# Side-chain choices in a nanobody against ErpA

The target is the bacterial iron-sulfur cluster insertion protein ErpA.

Target sequence: METETPVLAVTEKAARKIRALAEKEGRPGAALRLRVVAGGCSGFSYELSFADGPEPDDHVIEVEGVRVLVDPRSAPIVRGSTLDFHDALLGGGLKVRNPQAVHECACGESFAI

Starting nanobody sequence: DVQLVESGGGLVQAGGSLRLSCAASGFTISKNYTYWGRQAPGKGREWVSDILRKGGRTYYASSVKGRFTISRDNAKNTLYLQMNNLKPEDTALYYCVKQPGLPSLGPNVWGQGTQVTVSS

Predicted starting complex, target first:
Amino acid sequence: METETPVLAVTEKAARKIRALAEKEGRPGAALRLRVVAGGCSGFSYELSFADGPEPDDHVIEVEGVRVLVDPRSAPIVRGSTLDFHDALLGGGLKVRNPQAVHECACGESFAI
Amino acid sequence: DVQLVESGGGLVQAGGSLRLSCAASGFTISKNYTYWGRQAPGKGREWVSDILRKGGRTYYASSVKGRFTISRDNAKNTLYLQMNNLKPEDTALYYCVKQPGLPSLGPNVWGQGTQVTVSS
């Protein structure tokens, strides 16, 4: 039996939202880049942006015809995380759930390892 | 043993065409994310085009969209890049890249590349 922990799992709901956002931005087919940056209340946070394609050594996650990119520095930090979409009227949107995080800010936008 | 071998490069005049091939061995090209990149003299590596494993959707860098076409032949385990209306700024070493497959650990595997030189 072989078990695999991907760099990032992306839910179907998240993939559909990414596609919709790319179209709304006038960039149909754009990939979503997830990058871990220093900052936020707990020391790290996630940065989401659109890109045309991968940069060297990016990890590419393909789900539902959408590409999600994770740079090589961020990949070990987010490994095992899930990118999901929450419908909530407040506090909703694309969210990263990282099992490696020791603490997360109340807003869910920052974390520490 | 995973290998990527690019071919089809050469010297061509502006407006010309070339077809690049990337023959893969040691893995199945349709089950691993594989793409074309390039590196122009004195510049960093740049993604050019990819084709998704499932569904075969294709994407292109804005600088080549409408001029380049990526394709995949699963029976030959080969990735192609048809380059039309070539411009001097397309001059670069063209290489294909394989993302780590299952498991998703480890570095990308890079081909040696094939040189494309476009003269004005």

Every structure and binding outcome here comes from computation, not from experiment.

## CDR2 and its neighbors

The first mutant is Y35F/Y59D. In the nanobody, Y35 of CDR1 rests on ErpA's P54, while Y59 of CDR2 lies against ErpA's G29 and R67 and hydrogen-bonds to its G65 backbone. There is reason to expect that the pair makes binding far weaker. No reliable bound structure emerges, so neither edit can be singled out. The starting nanobody remains the parent sequence, which changes only when a mutant outranks it.

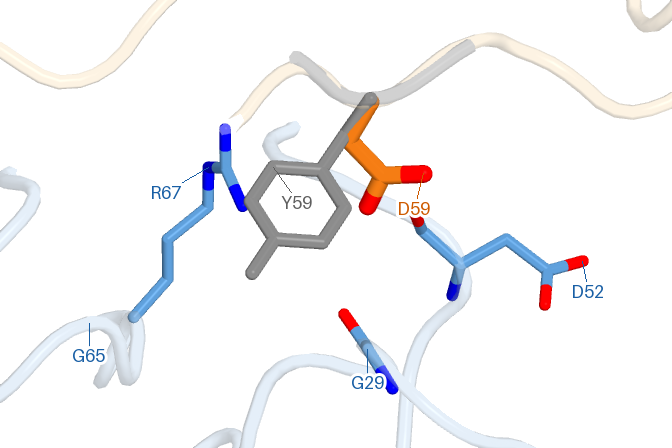
Y59D is shown with the old side chain in gray, the new one in orange, and ErpA's G29, D52, G65 and R67 in blue. These views use one predicted model apiece and draw its polar contacts as dashes; the description keeps to bonds found in a majority of the models.

K54H changes a CDR2 residue whose backbone hydrogen-bonds to ErpA's E62. With this edit, predicted binding comes out about equal to that of the parent sequence. Histidine only grazes E62, which suggests that this particular bond is dispensable.

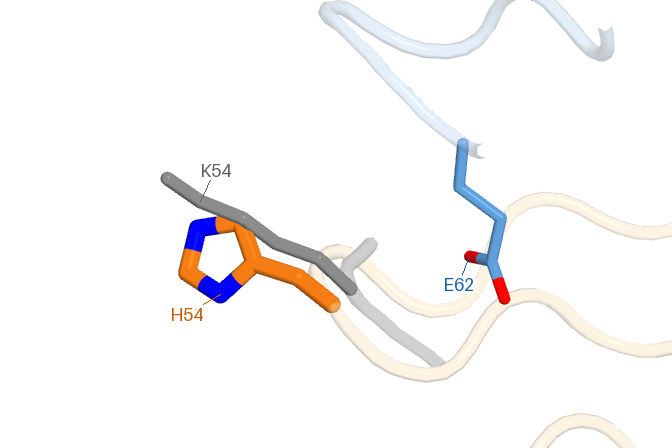
K54H is shown beside ErpA's E62.

D50Y replaces the CDR2 aspartate that forms a salt bridge with ErpA's R67. The modelled complex holds together far less tightly than with the parent sequence. The mutant has no dependable placement on ErpA, plausibly because tyrosine both removes the complementary charge and adds bulk.

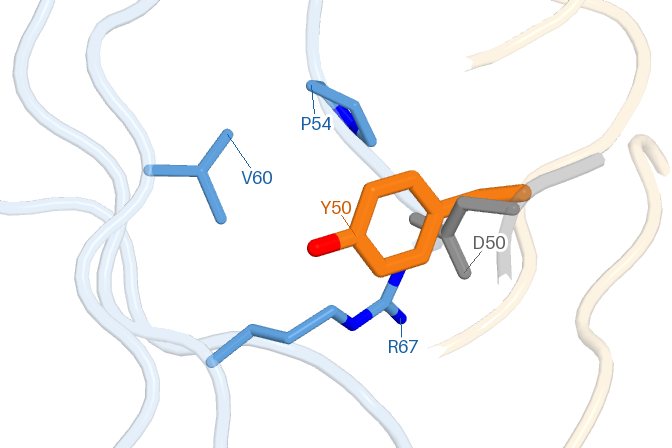
D50Y is shown with ErpA's P54, V60 and R67.

## CDR3 and ErpA's N-terminal segment

P103Y alters a CDR3 proline that leans on ErpA's E4. According to the prediction, it makes the nanobody better at holding the target. Tyrosine lies along ErpA's E4, T5 and P6, and its backbone hydrogen-bonds to the target's T3 backbone and R79. The broader surface and a backbone freed from proline's ring probably help, even though nanobody K54 loses its bond to ErpA's E62. P103Y joins the parent sequence.

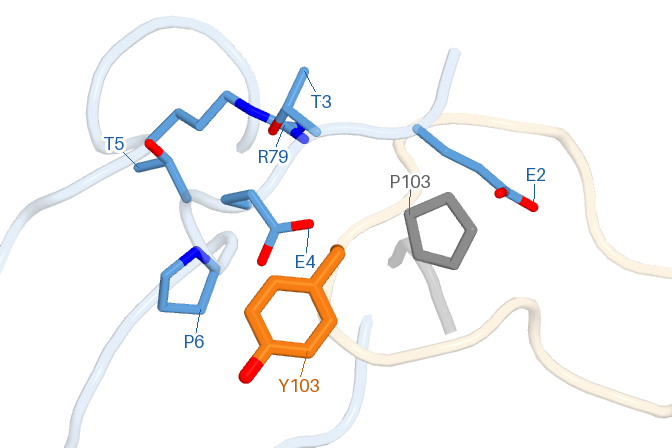
P103Y is shown with ErpA's T3, E4, T5, P6 and R79.

Next door, L102Y replaces a leucine that touches ErpA's I61 and pairs backbone to backbone with its V7. The expectation is that binding becomes neither stronger nor weaker. Tyrosine contacts the target's P6 and I61 but loses the V7 hydrogen bond, so gain and loss may cancel.

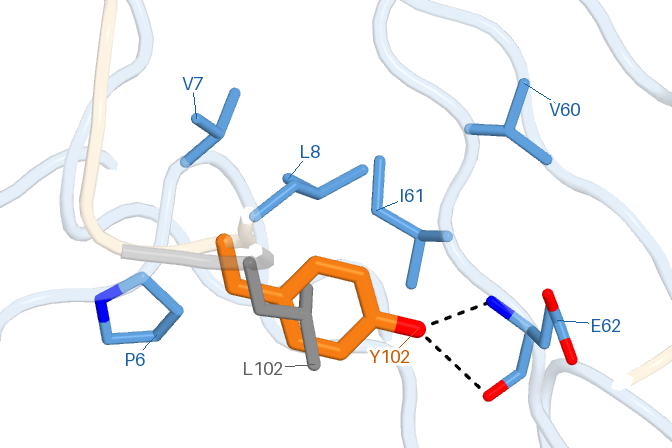
L102Y is shown with ErpA's P6, V7 and I61.

## CDR2 around ErpA's E62 and R67

L52F changes the CDR2 leucine nestled against ErpA's E62, G65 and R67. Computed binding comes out weaker than for the parent sequence. Phenylalanine keeps those neighbors and adds the target's V66, so lost contacts do not explain the drop. A rigid ring may simply fit less comfortably.

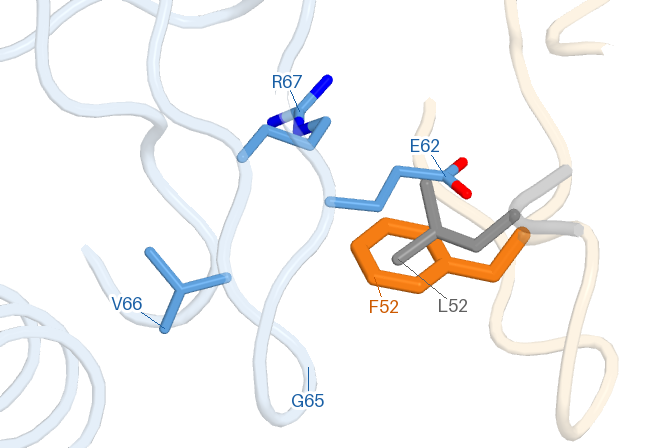
L52F is shown with ErpA's E62, G65, V66 and R67.

L52G removes the same leucine side chain altogether. This complex is predicted to be far less tight than that of the parent sequence. Glycine hardly reaches ErpA's E62, and nanobody R53 stops packing against that glutamate too. Leucine probably both fills space and supports its neighbor.

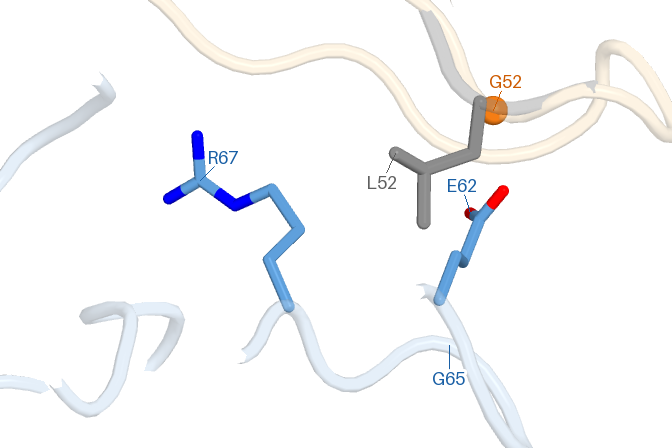
L52G is shown with ErpA's E62, G65 and R67.

R53K swaps the arginine that engages ErpA's E62 through packing, a salt bridge and a backbone hydrogen bond. In the prediction, the nanobody is no better or worse at holding the target. Lysine keeps the packing and backbone bond, and nanobody L102 gains contact with ErpA's P6. The salt bridge disappears, so it seems inessential when a long, positive side chain remains.

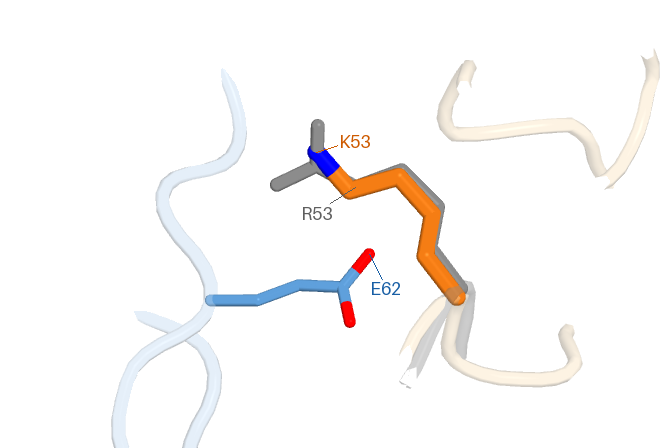
R53K is shown beside ErpA's E62.

R57G removes a CDR2 arginine that touches ErpA's G65 but sits near the like charge of its R19. There is reason to expect essentially unchanged binding. Glycine makes no lasting contact, and relief from repulsion may offset the lost packing.

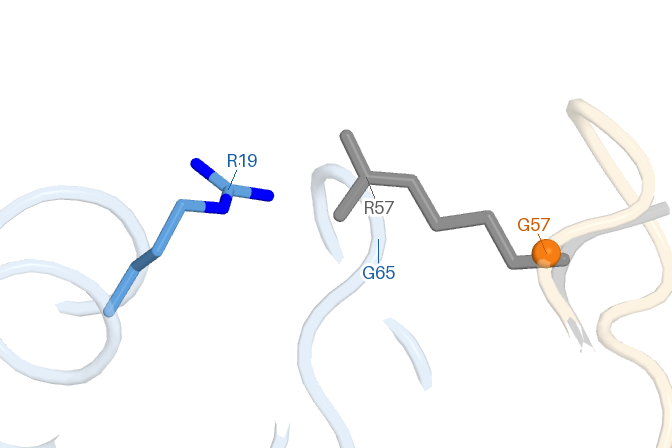
R57G is shown with ErpA's R19 and G65.

Y59W enlarges the residue that lies on ErpA's G29 and R67 and bonds to its G65 backbone. With tryptophan, modelled binding comes out weaker than for the parent sequence. The packing partners stay, but the hydrogen bond moves to the G29 backbone. Nanobody R57 also leaves ErpA's G65, while nanobody K54 regains its bond to the target's E62. The larger ring may shift how CDR2 sits.

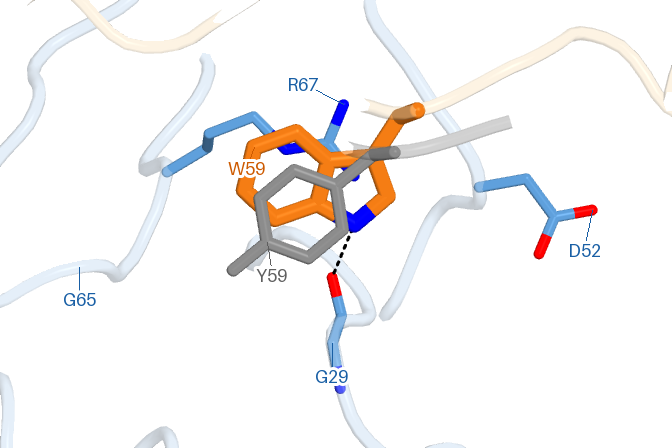
Y59W is shown with ErpA's G29, G65 and R67.

L52Y puts tyrosine in place of the leucine facing ErpA's E62, G65 and R67. The computed complex binds far less tightly than with the parent sequence. No trustworthy bound arrangement is available to inspect, but together with phenylalanine and glycine, this suggests a site suited to a medium aliphatic side chain.

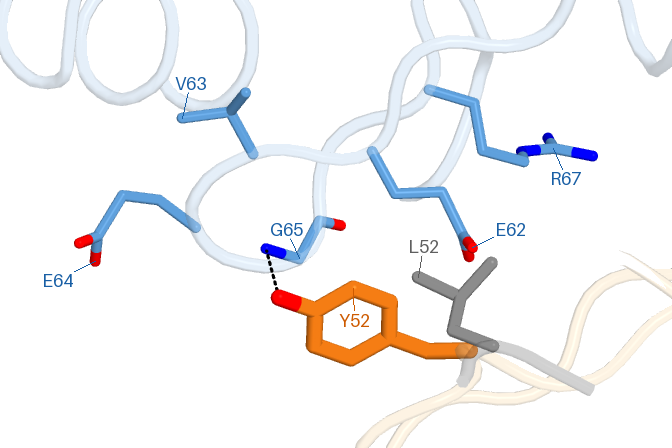
L52Y is shown with ErpA's E62, V63, E64, G65 and R67.

Y59L returns to the tyrosine that meets ErpA's G29, G65 and R67. According to the prediction, the nanobody holds the target about as well as before. Leucine still covers G29 and R67 without the G65 hydrogen bond. Nanobody Y33 gains contact with ErpA's R67, nanobody R53 bonds to the target's E62 backbone, and nanobody R57 leaves ErpA's R19 and G65. The hydroxyl appears dispensable, perhaps because these adjustments compensate.

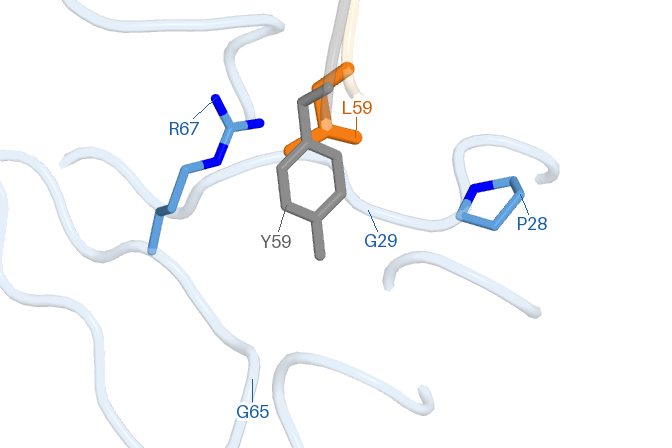
Y59L is shown with ErpA's P28, G29, G65 and R67.

## CDR1 and CDR3 along ErpA's V60 strand and N-terminus

Y33H/Q99I edits two loops. Y33 in CDR1 touches ErpA's V60 and E62, while Q99 in CDR3 lies on the target's H59 and V60 and bonds to its D58 and V60 backbones. Binding is expected to be neither stronger nor weaker. Histidine keeps both partners and adds a hydrogen bond to E62, whereas isoleucine retains only the V60 packing. Nanobody L102 also reaches ErpA's P6, and nanobody R57 leaves its partner G65. Opposing effects could be hidden in this tie.

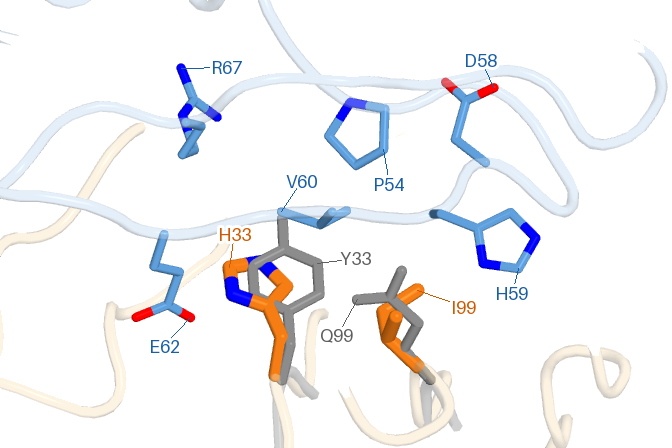
Y33H/Q99I is shown with ErpA's D58, H59, V60 and E62.

S104T adds a methyl group to a CDR3 serine that lightly brushes ErpA's M1, E2, V7, H59 and R79. Predicted binding comes out weaker than for the parent sequence. Threonine brushes only V7 and H59, and nanobody R57 loses contact with ErpA's G65. Such faint contacts explain little, though branching may disturb the loop's shape.

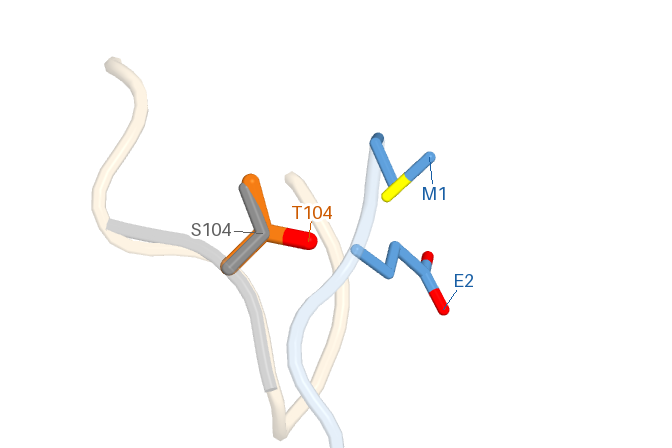
S104T is shown with ErpA's M1 and E2.

Y103W replaces the tyrosine that covers ErpA's E4, T5 and P6 and bonds through its backbone to the target's T3 and R79. The modelled complex is less tight than that of the parent sequence. Tryptophan keeps the packing but loses those bonds, and nanobody R57 again leaves ErpA's G65. The bulkier ring may displace the CDR3 backbone.

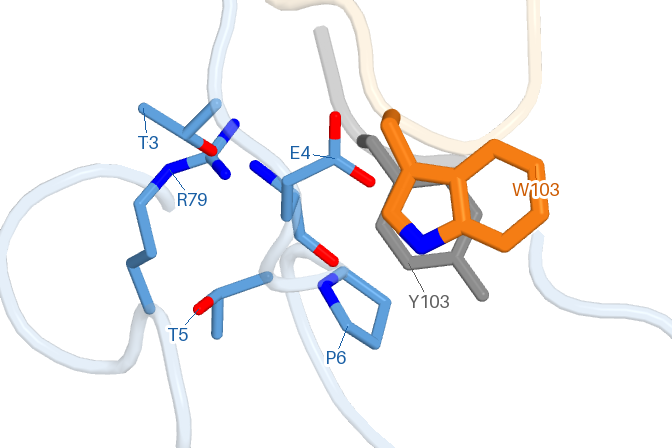
Y103W is shown with ErpA's T3, E4, T5, P6 and R79.

Y33F/L102Q changes the CDR1 tyrosine on ErpA's V60 and E62, along with the CDR3 leucine that touches the target's I61 and pairs with its V7 backbone. The prediction makes this nanobody better at holding the target. Phenylalanine keeps only V60, and glutamine keeps only the V7 bond. Nanobody K54 recovers its bond to ErpA's E62, while nanobody R57 loses the target's G65. These contacts do not clearly explain the gain, and neither edit can take sole credit. Both enter the parent sequence.

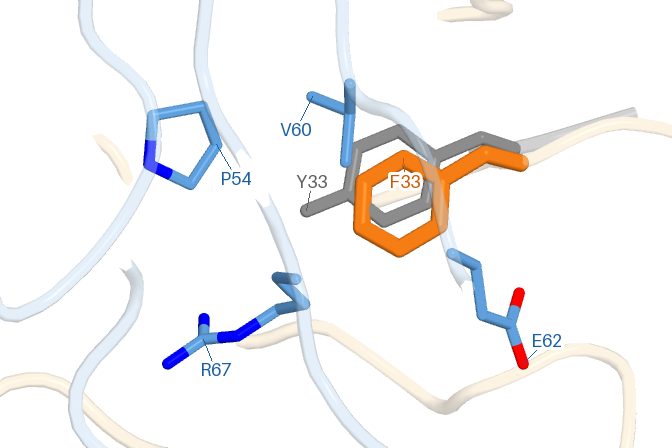
Y33F is shown with ErpA's P54, V60, E62 and R67.

Q99Y replaces a glutamine that now rests on ErpA's H59 and V60 and bonds to the V60 backbone. There is reason to expect about the same binding as for the parent sequence. Tyrosine keeps the packing and hydrogen-bonds to H59 instead, apparently an even trade.

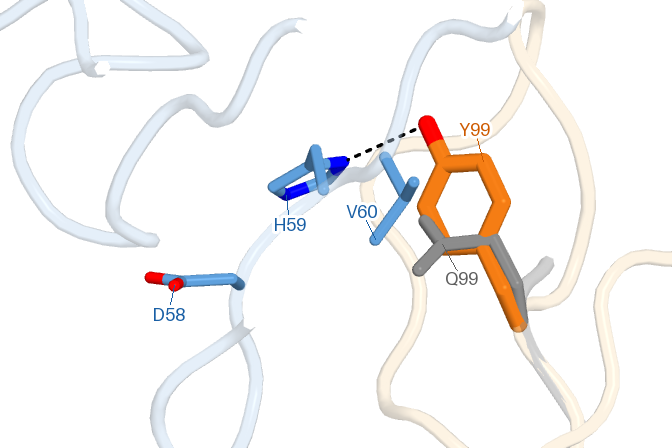
Q99Y is shown with ErpA's D58, H59 and V60.

F33L/R53Q alters the CDR1 ring on ErpA's V60 and the CDR2 arginine paired with its E62. With these edits, computed binding comes out far weaker than for the parent sequence. Leucine still touches V60, but glutamine keeps only the backbone bond to E62, and nanobody Q99 loses its bond to ErpA's V60. Losing both charge and packing at position 53 is a plausible cause, although the smaller residue at 33 may share the blame.

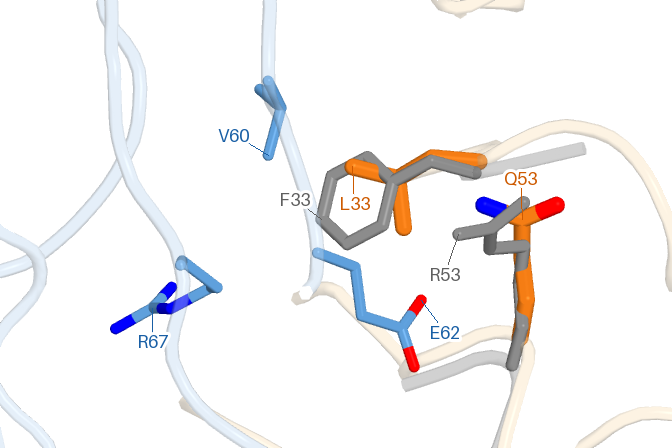
F33L/R53Q is shown with ErpA's V60, E62 and R67.

Q99V shortens the CDR3 side chain that lies on ErpA's H59 and V60 and bonds to the V60 backbone. According to the prediction, the nanobody holds the target better. Valine keeps both packing partners without the hydrogen bond, and nanobody N108 now reaches ErpA's D57. A compact residue may let the loop settle closer. Q99V is carried forward.

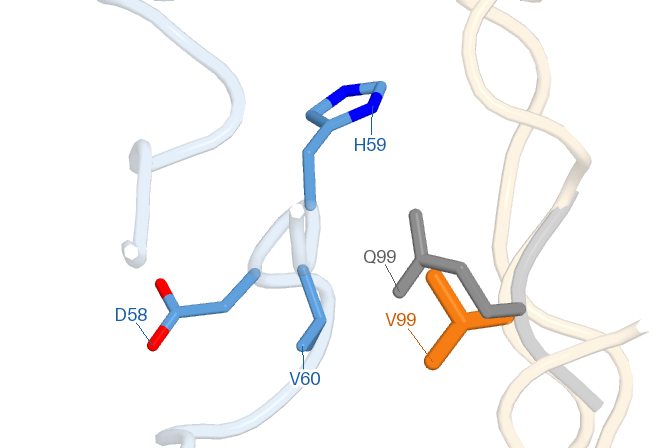
Q99V is shown with ErpA's D58, H59 and V60.

## The whole interface

The highest-ranked variant is Y33F/Q99V/L102Q/P103Y, with predicted binding far stronger than at the start.

Its sequence: DVQLVESGGGLVQAGGSLRLSCAASGFTISKNFTYWGRQAPGKGREWVSDILRKGGRTYYASSVKGRFTISRDNAKNTLYLQMNNLKPEDTALYYCVKVPGQYSLGPNVWGQGTQVTVSS

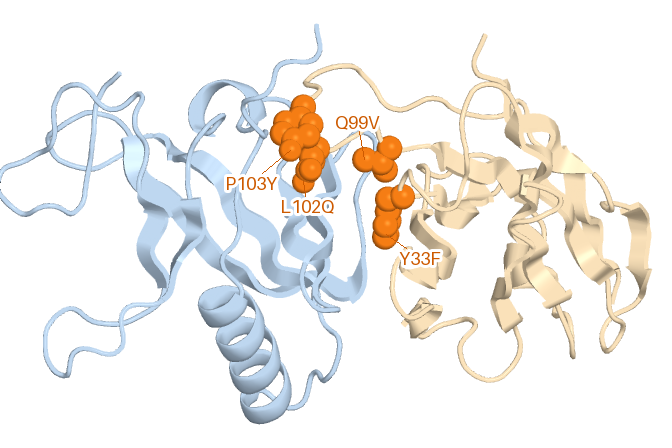
The whole final complex shows ErpA in pale blue and the nanobody in pale orange, with side chains that differ from the start as orange spheres.

Around ErpA's E62 and R67, the predictions favor complementary charges flanking a snug aliphatic residue: nanobody D50, L52, and arginine or lysine at 53. Tyrosine or leucine at nanobody position 59 covers the target's G29 and R67, while positions 54 and 57 tolerate the edits tried.

On ErpA's H59 and V60, they favor a compact valine at nanobody position 99. F33 also rests on the target's V60 and is favored together with Q102, whose backbone pairs with ErpA's V7. Nanobody Y103 suits the target's E4 to P6 stretch better than proline or tryptophan does. The nanobody's Y35, R45, W47, N108 and W110 meet ErpA between D52 and D57, and nanobody L105 meets the target's A75, P76 and R79, though none of these nanobody positions is tested alone.

The predictions argue against glycine or an aromatic ring at nanobody position 52, tyrosine at 50, tryptophan at 59 or 103, threonine at 104, and the pairs Y35F/Y59D and F33L/R53Q. Overall, they favor matched charge and well-fitted side chains over added bulk.